# Shaping a minibinder against a DsrE family protein

The target is a DsrE family protein from a Theionarchaea archaeon: MRIGIMLLTGPYQCESSDTVLHVVEAFLRKGHIVEGVFLFMDGVYNMNKYVNPSGERSIVELMDRVGERVPITACSACAQFRGMKKEFSTKNITLGGLGDLVRLMQKCDRFLVFGG

The starting binder has 80 residues: GLPEEFLRALRRFRASGGSDGPSELIDRVLDKNLAFLRIPPGASREEIRELARAAFAAADDDNEEEDEELIDILAEAASQ

Folding the sequences together gives this model.
């Protein structure tokens, strides 16, 4: 089955980033295709390498590791509204827009939205 | 529902930078028989199962066994 994911909230804001990390791994392990993850609104904070509080598990590094296996796109306009520069992004997450989201959704059988 | 809130977010986002609005992009998404599921923070296992079954039934693509596998994964992940 082909699955697309949207994440609306940042790391440590609620459990949704952790849920996405878990379900992507579980979907891949069960032989499903994760077509991509789209970081939207506050979800763009999951790409920001400077969000790395001491004493906490690094969600941004874990999300970047998922980006090695699954395309992850962060909304460029959402990042701009939040004062994020392109160099804030981790290695395996790309900036993109609404067209990338539509193309992702068109590939999927199921589309899951977390957060919000 | 989930599609309404999602479409509202897309329209608001598009309006900040669009010319005639996002209708073509949204129309292409709406024409696809795509099951949308929004999982709110703090949803219980039972709430997730109910939401996911309703959302995935809308696809009407005879994937009931695979859907139950996805639902089980989603419900367990949300409980931590």
């Amino acid at each position: 089955m082909r699955i697309g994911i949207m994440l609306l909230t940042g790391p440590y804001q609620c459990e949704s980033s952790d849920t996405v990390l878990h379900v992507v791994e579980a979907f891949l392990r069960k032989g499903h295709i994760v077509e991509g993850v789209f970081l939207f609104m506050d979800g763009v904070y999951n790409m920001n390498k400077y969000v790395n509080p001491s004493g906490e598990r690094s969600i941004v590094e874990l999300m970047d590791r998922v980006g090695e296996r699954v395309p992850i796109t962060a909304c460029s306009a959402c990042a701009q509204f939040r004062g994020m520069k392109k160099e804030f992004s981790t290695k395996n997450i790309t900036l993109g827009g609404l067209g990338d989201l539509v193309r992702l959704m068109q590939k999927c059988d199921r589309f899951l939205v977390f957060g919000g | 529902g989930l599609p309404e809130e999602f479409l509202r977010a897309l329209r608001r986002f598009r309006a900040s930078g669009g010319s005639d609005g996002p209708s073509e992009l949204i129309d292409r998404v709406l024409d696809k028989n795509l099951a949308f599921l929004r999982i709110p923070p703090g949803a219980s296992r039972e709430e997730i199962r109910e939401l996911a079954r309703a959302a995935f039934a809308a696809a009407d693509d005879d994937n009931e066994e695979e859907d139950e596998e996805l639902i089980d994964i989603l419900a367990e992940a949300a409980s931590q």

The site includes a target strand running from Arg110 to Phe114, with helical surfaces around Val102 and Met105 on one side and Val23 and Phe27 on the other. The binder pairs its own strand with the target's and sets helices on either side. All structures and binding effects here are computed, not measured.

## 1. D67L and L74K

This mutant ranks far worse than the starting design, our initial baseline. Binder Asp67 forms a salt bridge with target Arg110, while binder Leu74 rests against target Phe27, Leu112 and Phe114. The mutant cannot be placed reliably. Removing an ion pair and putting charge into a greasy pocket could each be responsible.

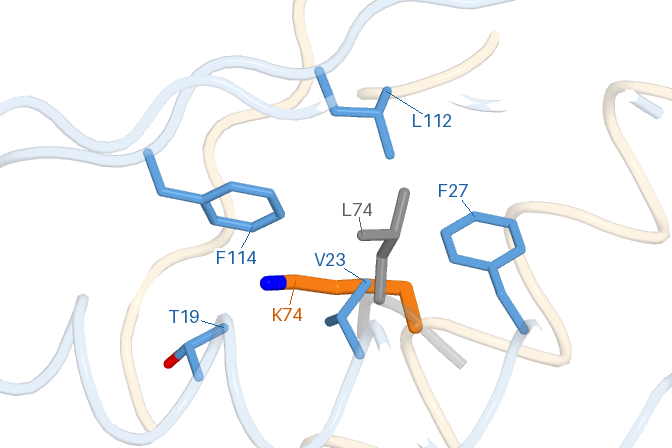
L74K near target Val23, Phe27, Leu112 and Phe114, with the old side chain gray, the new one orange and target residues blue. Throughout, dashed lines are the polar contacts of just the one model drawn; the text follows the consensus of the predictions, so the two can differ.

## 2. V29L and A35I

Together these swaps are predicted to boost binding greatly. In the binder's second helix, Leu29 keeps valine's contacts with target Val102 and Met105 and also reaches Leu101. On the binder strand, Ile35 adds contact with target Leu112 and a backbone hydrogen bond to Val113. Larger hydrophobes probably fill spare room, and isoleucine suits a strand, though the credit cannot be divided. This becomes the baseline.

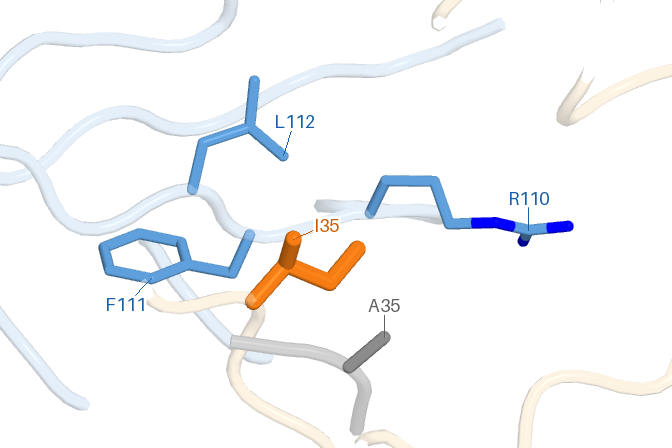
A35I beside target Arg110, Phe111 and Leu112, with the old binder laid onto the new pose.

## 3. R38I and I39A

The modelled interaction gets much weaker, and no dependable pose emerges. In the baseline, these loop residues just beyond the binder strand make only glancing contacts, Arg38 with target Gly115 and Gly116, and Ile39 with target Thr19. That hardly explains the loss; Ile39 may help support the binder's own fold.

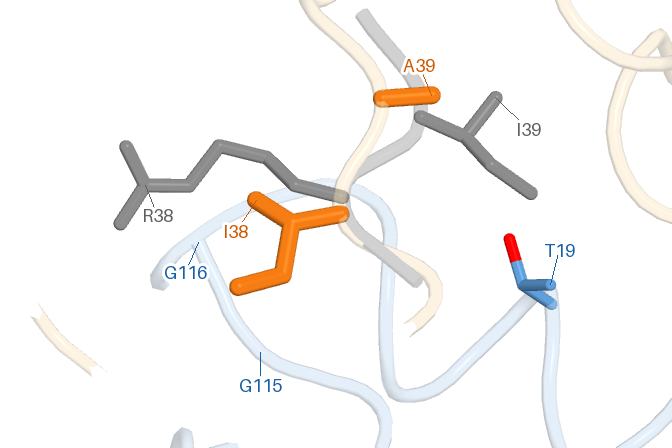
R38I and I39A near target Thr19, Gly115 and Gly116.

## 4. R38T and A77N

This mutant scores level with the baseline, which stays. Binder Thr38 settles against target Gly116, so arginine appears dispensable here. In the binder's last helix, Asn77 trades alanine's contacts with target His22 and Val23 for contact with Ala26 and a hydrogen bond to target Arg29, with no net benefit from the pair.

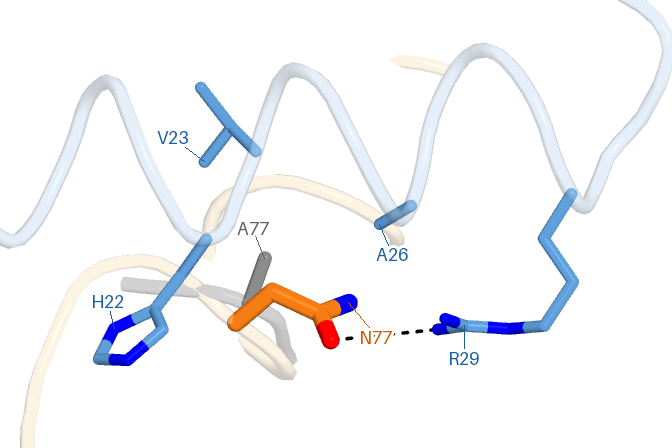
A77N among target His22, Val23, Ala26 and Arg29.

## 5. F6M and E66W

These swaps are predicted to diminish binding. Binder position 6 still touches target Met6 and Phe40, and position 66 still touches target Met1. Elsewhere, binder Ala9, Phe13 and Leu29 lose contacts with target Met41, Ala77 and Leu101, respectively. Flexible methionine may seat the first helix less firmly than an aromatic ring, but the bulky tryptophan could also contribute.

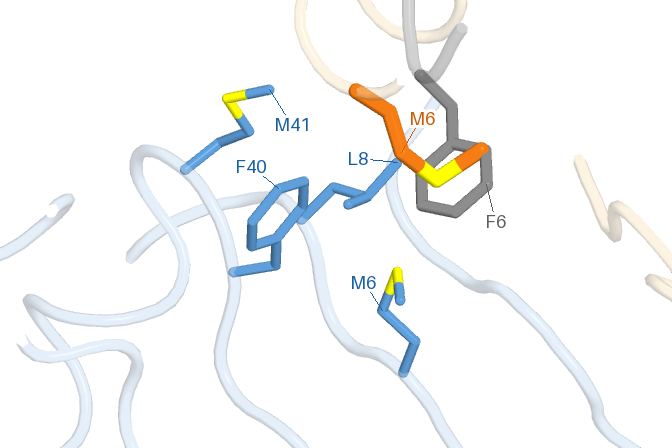
F6M beside target Met6, Leu8, Phe40 and Met41.

## 6. L37N and D61Q

The mutant falls far below the baseline and has no trustworthy placement. Binder Leu37 lies against target Leu112 and Phe114 while its backbone bonds to Val113. Asparagine is polar and a poor strand former, making it the likelier culprit, since binder Asp61 has no persistent target contact in this baseline.

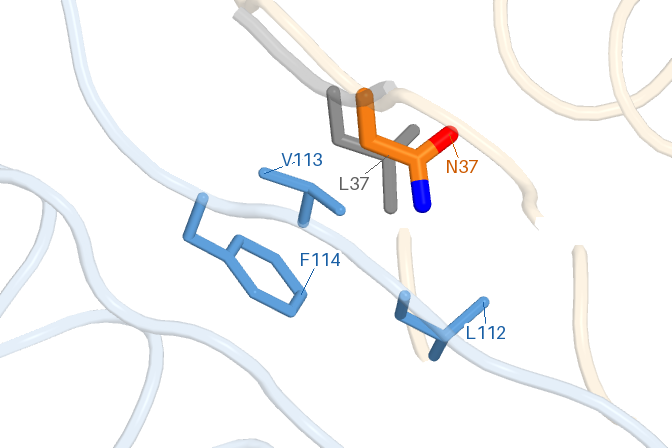
L37N beside target Leu112, Val113 and Phe114.

## 7. K32A and E64D

With these loop swaps, the modelled interaction gets stronger. Binder Ala32 gives up lysine's hydrogen bond to the backbone of target Met105 but still touches that residue. Binder Asp64 forms a salt bridge with target Arg110, where glutamate had no lasting contact. The shorter acid may position its charge better, although neither swap is tested alone. Both are carried forward.

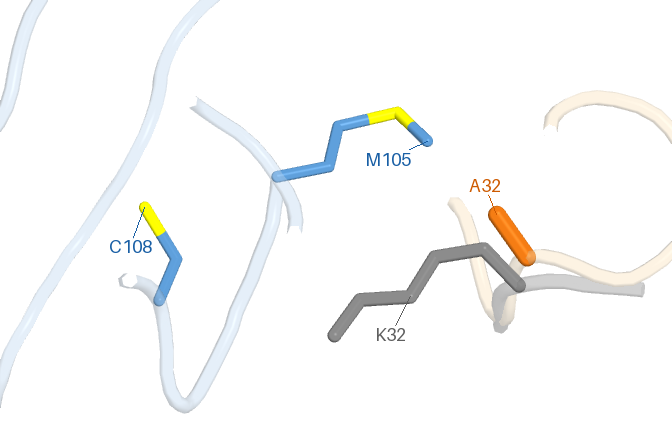
K32A near target Met105 and Cys108.

## 8. A9P and I73K

This pair ranks far worse. Binder Pro9 keeps target Met41 but loses Phe40, and binder Lys73 keeps target Phe27 and Lys30 but loses Ala26. Binder Leu29 also slips off target Leu98 and Val102. Proline probably distorts the first helix, while lysine brings charge onto a hydrophobic patch beside another lysine.

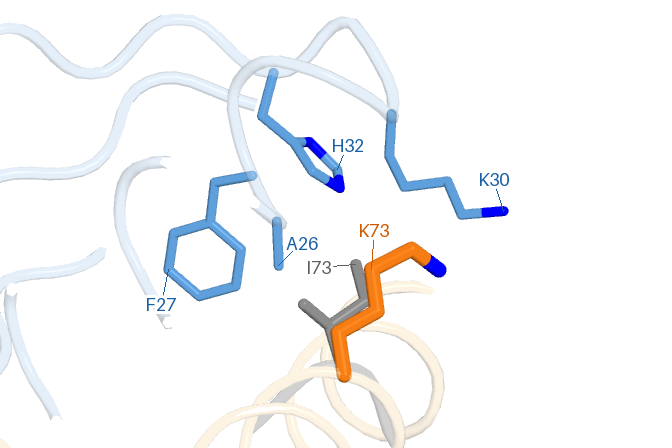
I73K near target Ala26, Phe27, Lys30 and His32.

## 9. I26V and D62E

Predicted binding is essentially unchanged, so the baseline stands. Binder position 26 only grazes target Leu98 with either side chain, and neither acid at binder position 62 engages the target consistently. These conservative swaps seem to leave little to gain or lose.

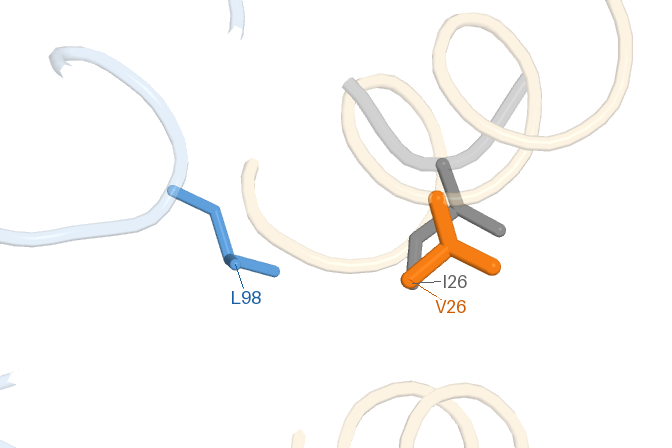
I26V next to target Leu98.

## 10. L34V and L37W

Here the modelled interaction weakens sharply, leaving the pose uncertain. In the baseline, binder Leu34 touches target Phe111 and Val113, and binder Leu37 covers target Leu112 and Phe114. Valine may fall short, and tryptophan may crowd the paired strands. Alongside L37N, this suggests that position 37 needs both the right size and a nonpolar character.

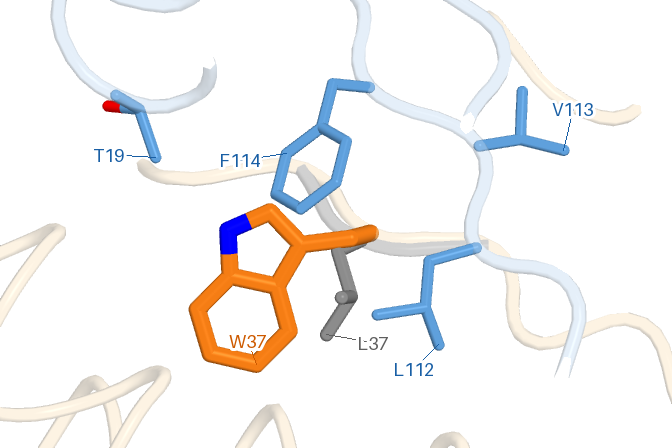
L37W near target Thr19, Leu112, Val113 and Phe114.

## 11. I35A and D64E

Restoring these starting residues drops the mutant far below the baseline. Binder Ala35 retains the backbone hydrogen bonds to target Phe111 and Val113 but loses isoleucine's contacts with Arg110 and Leu112. Binder Glu64 loses the salt bridge to target Arg110. Backbone pairing alone seems unable to compensate for these side-chain losses.

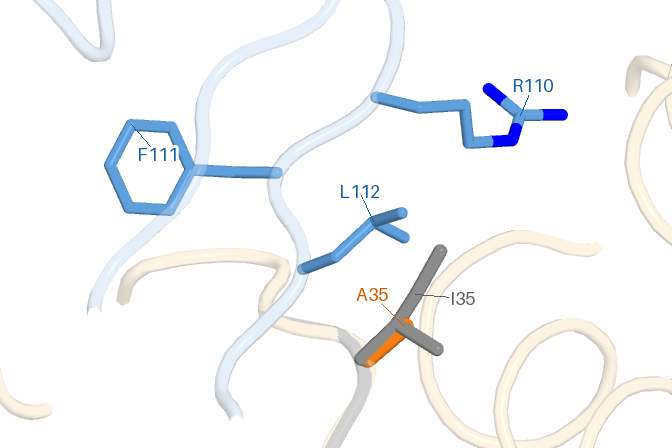
I35A beside target Arg110, Phe111 and Leu112.

## 12. P3R and D20H

The mutant scores above the baseline. Binder His20, in a loop, meets target Ala77 and Phe81, where aspartate had no stable contact; a ring plausibly suits that nonpolar surface better. Neither proline nor arginine at binder position 3 engages the target, but neighbouring Leu2 now reaches target Val113 and Phe114, perhaps because the helix start shifts. The baseline takes both swaps.

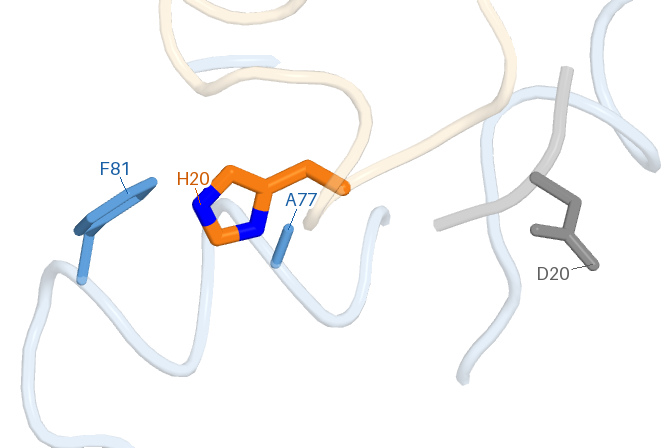
D20H beside target Ala77 and Phe81, with the old binder laid onto the new pose.

## 13. L34Q and L74I

This combination ranks worse. Binder Gln34 keeps leucine's contacts with target Met105, Phe111 and Val113, but puts a polar amide against them. Binder Ile74 holds target Phe27 while losing Val23, Leu112 and Phe114. Isoleucine branches closer to the backbone and may not reach as deeply, so hydrophobicity alone may be insufficient here.

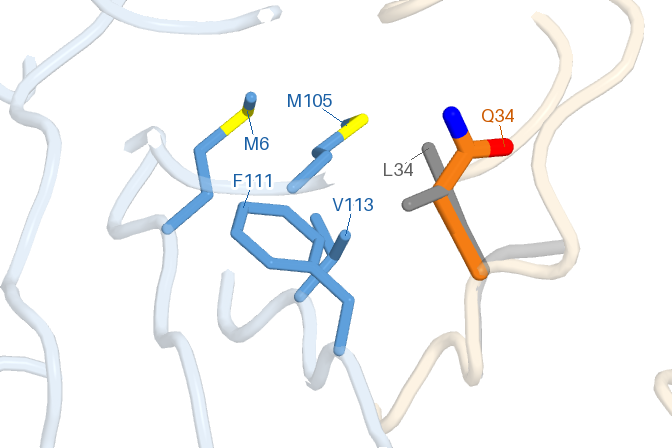
L34Q among target Met6, Met105, Phe111 and Val113.

## 14. L29V and L34V

Shortening both leucines is predicted to diminish binding. Binder Leu29 spans target Leu98, Leu101, Val102 and Met105, whereas valine merely brushes Met105. Binder Val34 keeps target Phe111 but loses Met105 and Val113. Both side chains appear too short to fill this hydrophobic surface.

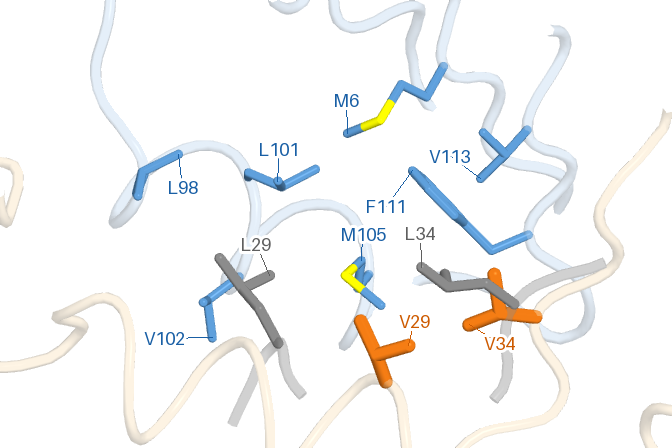
L34V and L29V near target Leu98, Leu101, Val102, Met105, Phe111 and Val113.

## 15. L34I and E66Q

The modelled interaction gets weaker. Binder Ile34 retains target Met105 and Phe111 but misses Val113, while binder Gln66 touches target Met1 as glutamate does. Binder His20 also loses target Ala77 and Phe81. Leucine's shape probably matters at position 34, although removing the charge at 66 may contribute.

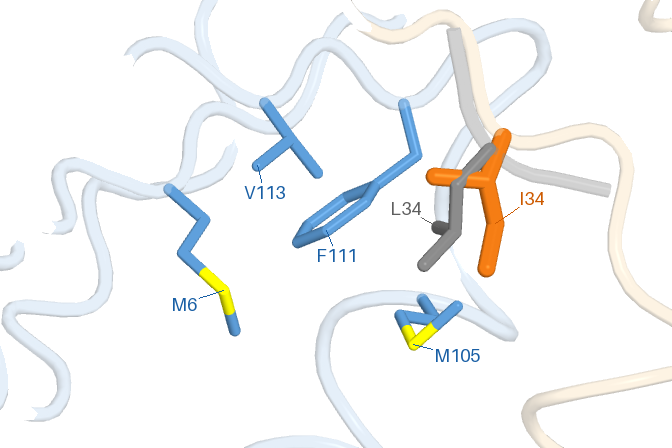
L34I among target Met6, Met105, Phe111 and Val113.

## 16. L25H and D61Q

This mutant ranks about the same and is not adopted. Binder His25 keeps leucine's contacts with target Gly99 and Val102, adding Leu98 and a hydrogen bond to the Gly99 backbone. Binder Gln61 replaces the salt bridge that aspartate makes to target Arg110 in this baseline with a hydrogen bond. The tolerance of D61Q here supports L37N as the main problem in mutant 6.

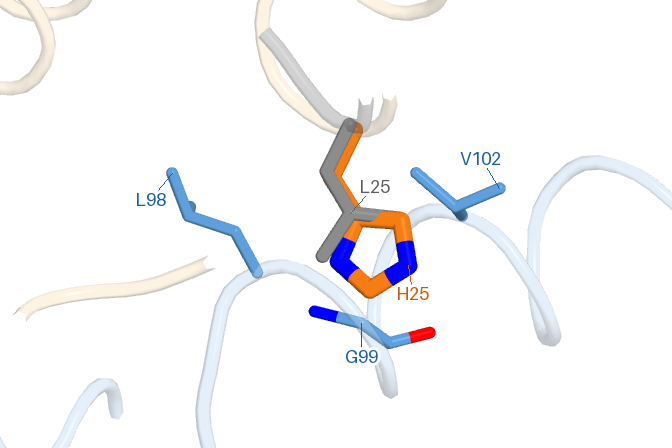
L25H beside target Leu98, Gly99 and Val102.

## What the target wants

The best design is mutant 12, which carries P3R, D20H, V29L, K32A, A35I and E64D. It ranks far better than the start and has a confidently predicted interface: GLREEFLRALRRFRASGGSHGPSELIDRLLDANLIFLRIPPGASREEIRELARAAFAAADDDNDEEDEELIDILAEAASQ

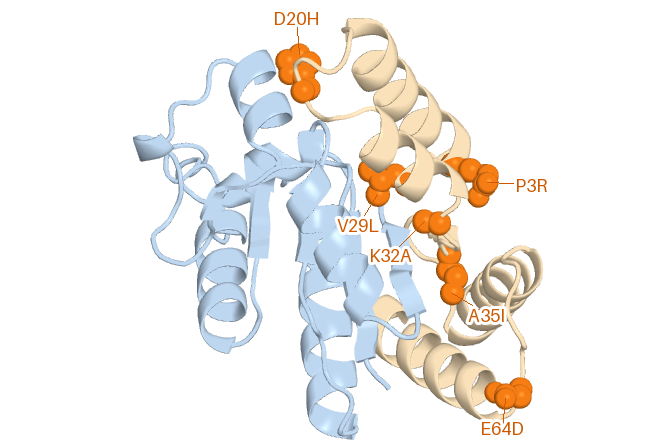
The final complex, with the target pale blue, the binder pale orange and side chains that differ from the start shown as orange spheres.

The predictions favor a binder strand paired with target Phe111 and Val113, with binder Ile35 and Leu37 covering target Leu112 and Phe114. On one flank, they favor leucines at binder positions 29 and 34, reaching across the patch around target Met105. On the other, binder Ile73 and Leu74 supply aliphatic surface against target Phe27.

Further out, the models favor keeping binder Phe6 and Ala9 against target Phe40, and His20 against target Phe81. Acidic residues near target Arg110 also appear useful: binder Asp67 and Asp61 form the final salt bridges, though Asp61 seems replaceable and the Asp64 bridge does not persist. Binder positions 25, 26, 38, 62 and 77 tolerate some variation.

The predictions argue against polar or charged side chains on the hydrophobic patches, proline within the first helix, tryptophan at position 37, and valine or isoleucine where leucine provides reach. Because the swaps come in pairs, these individual preferences remain inferences.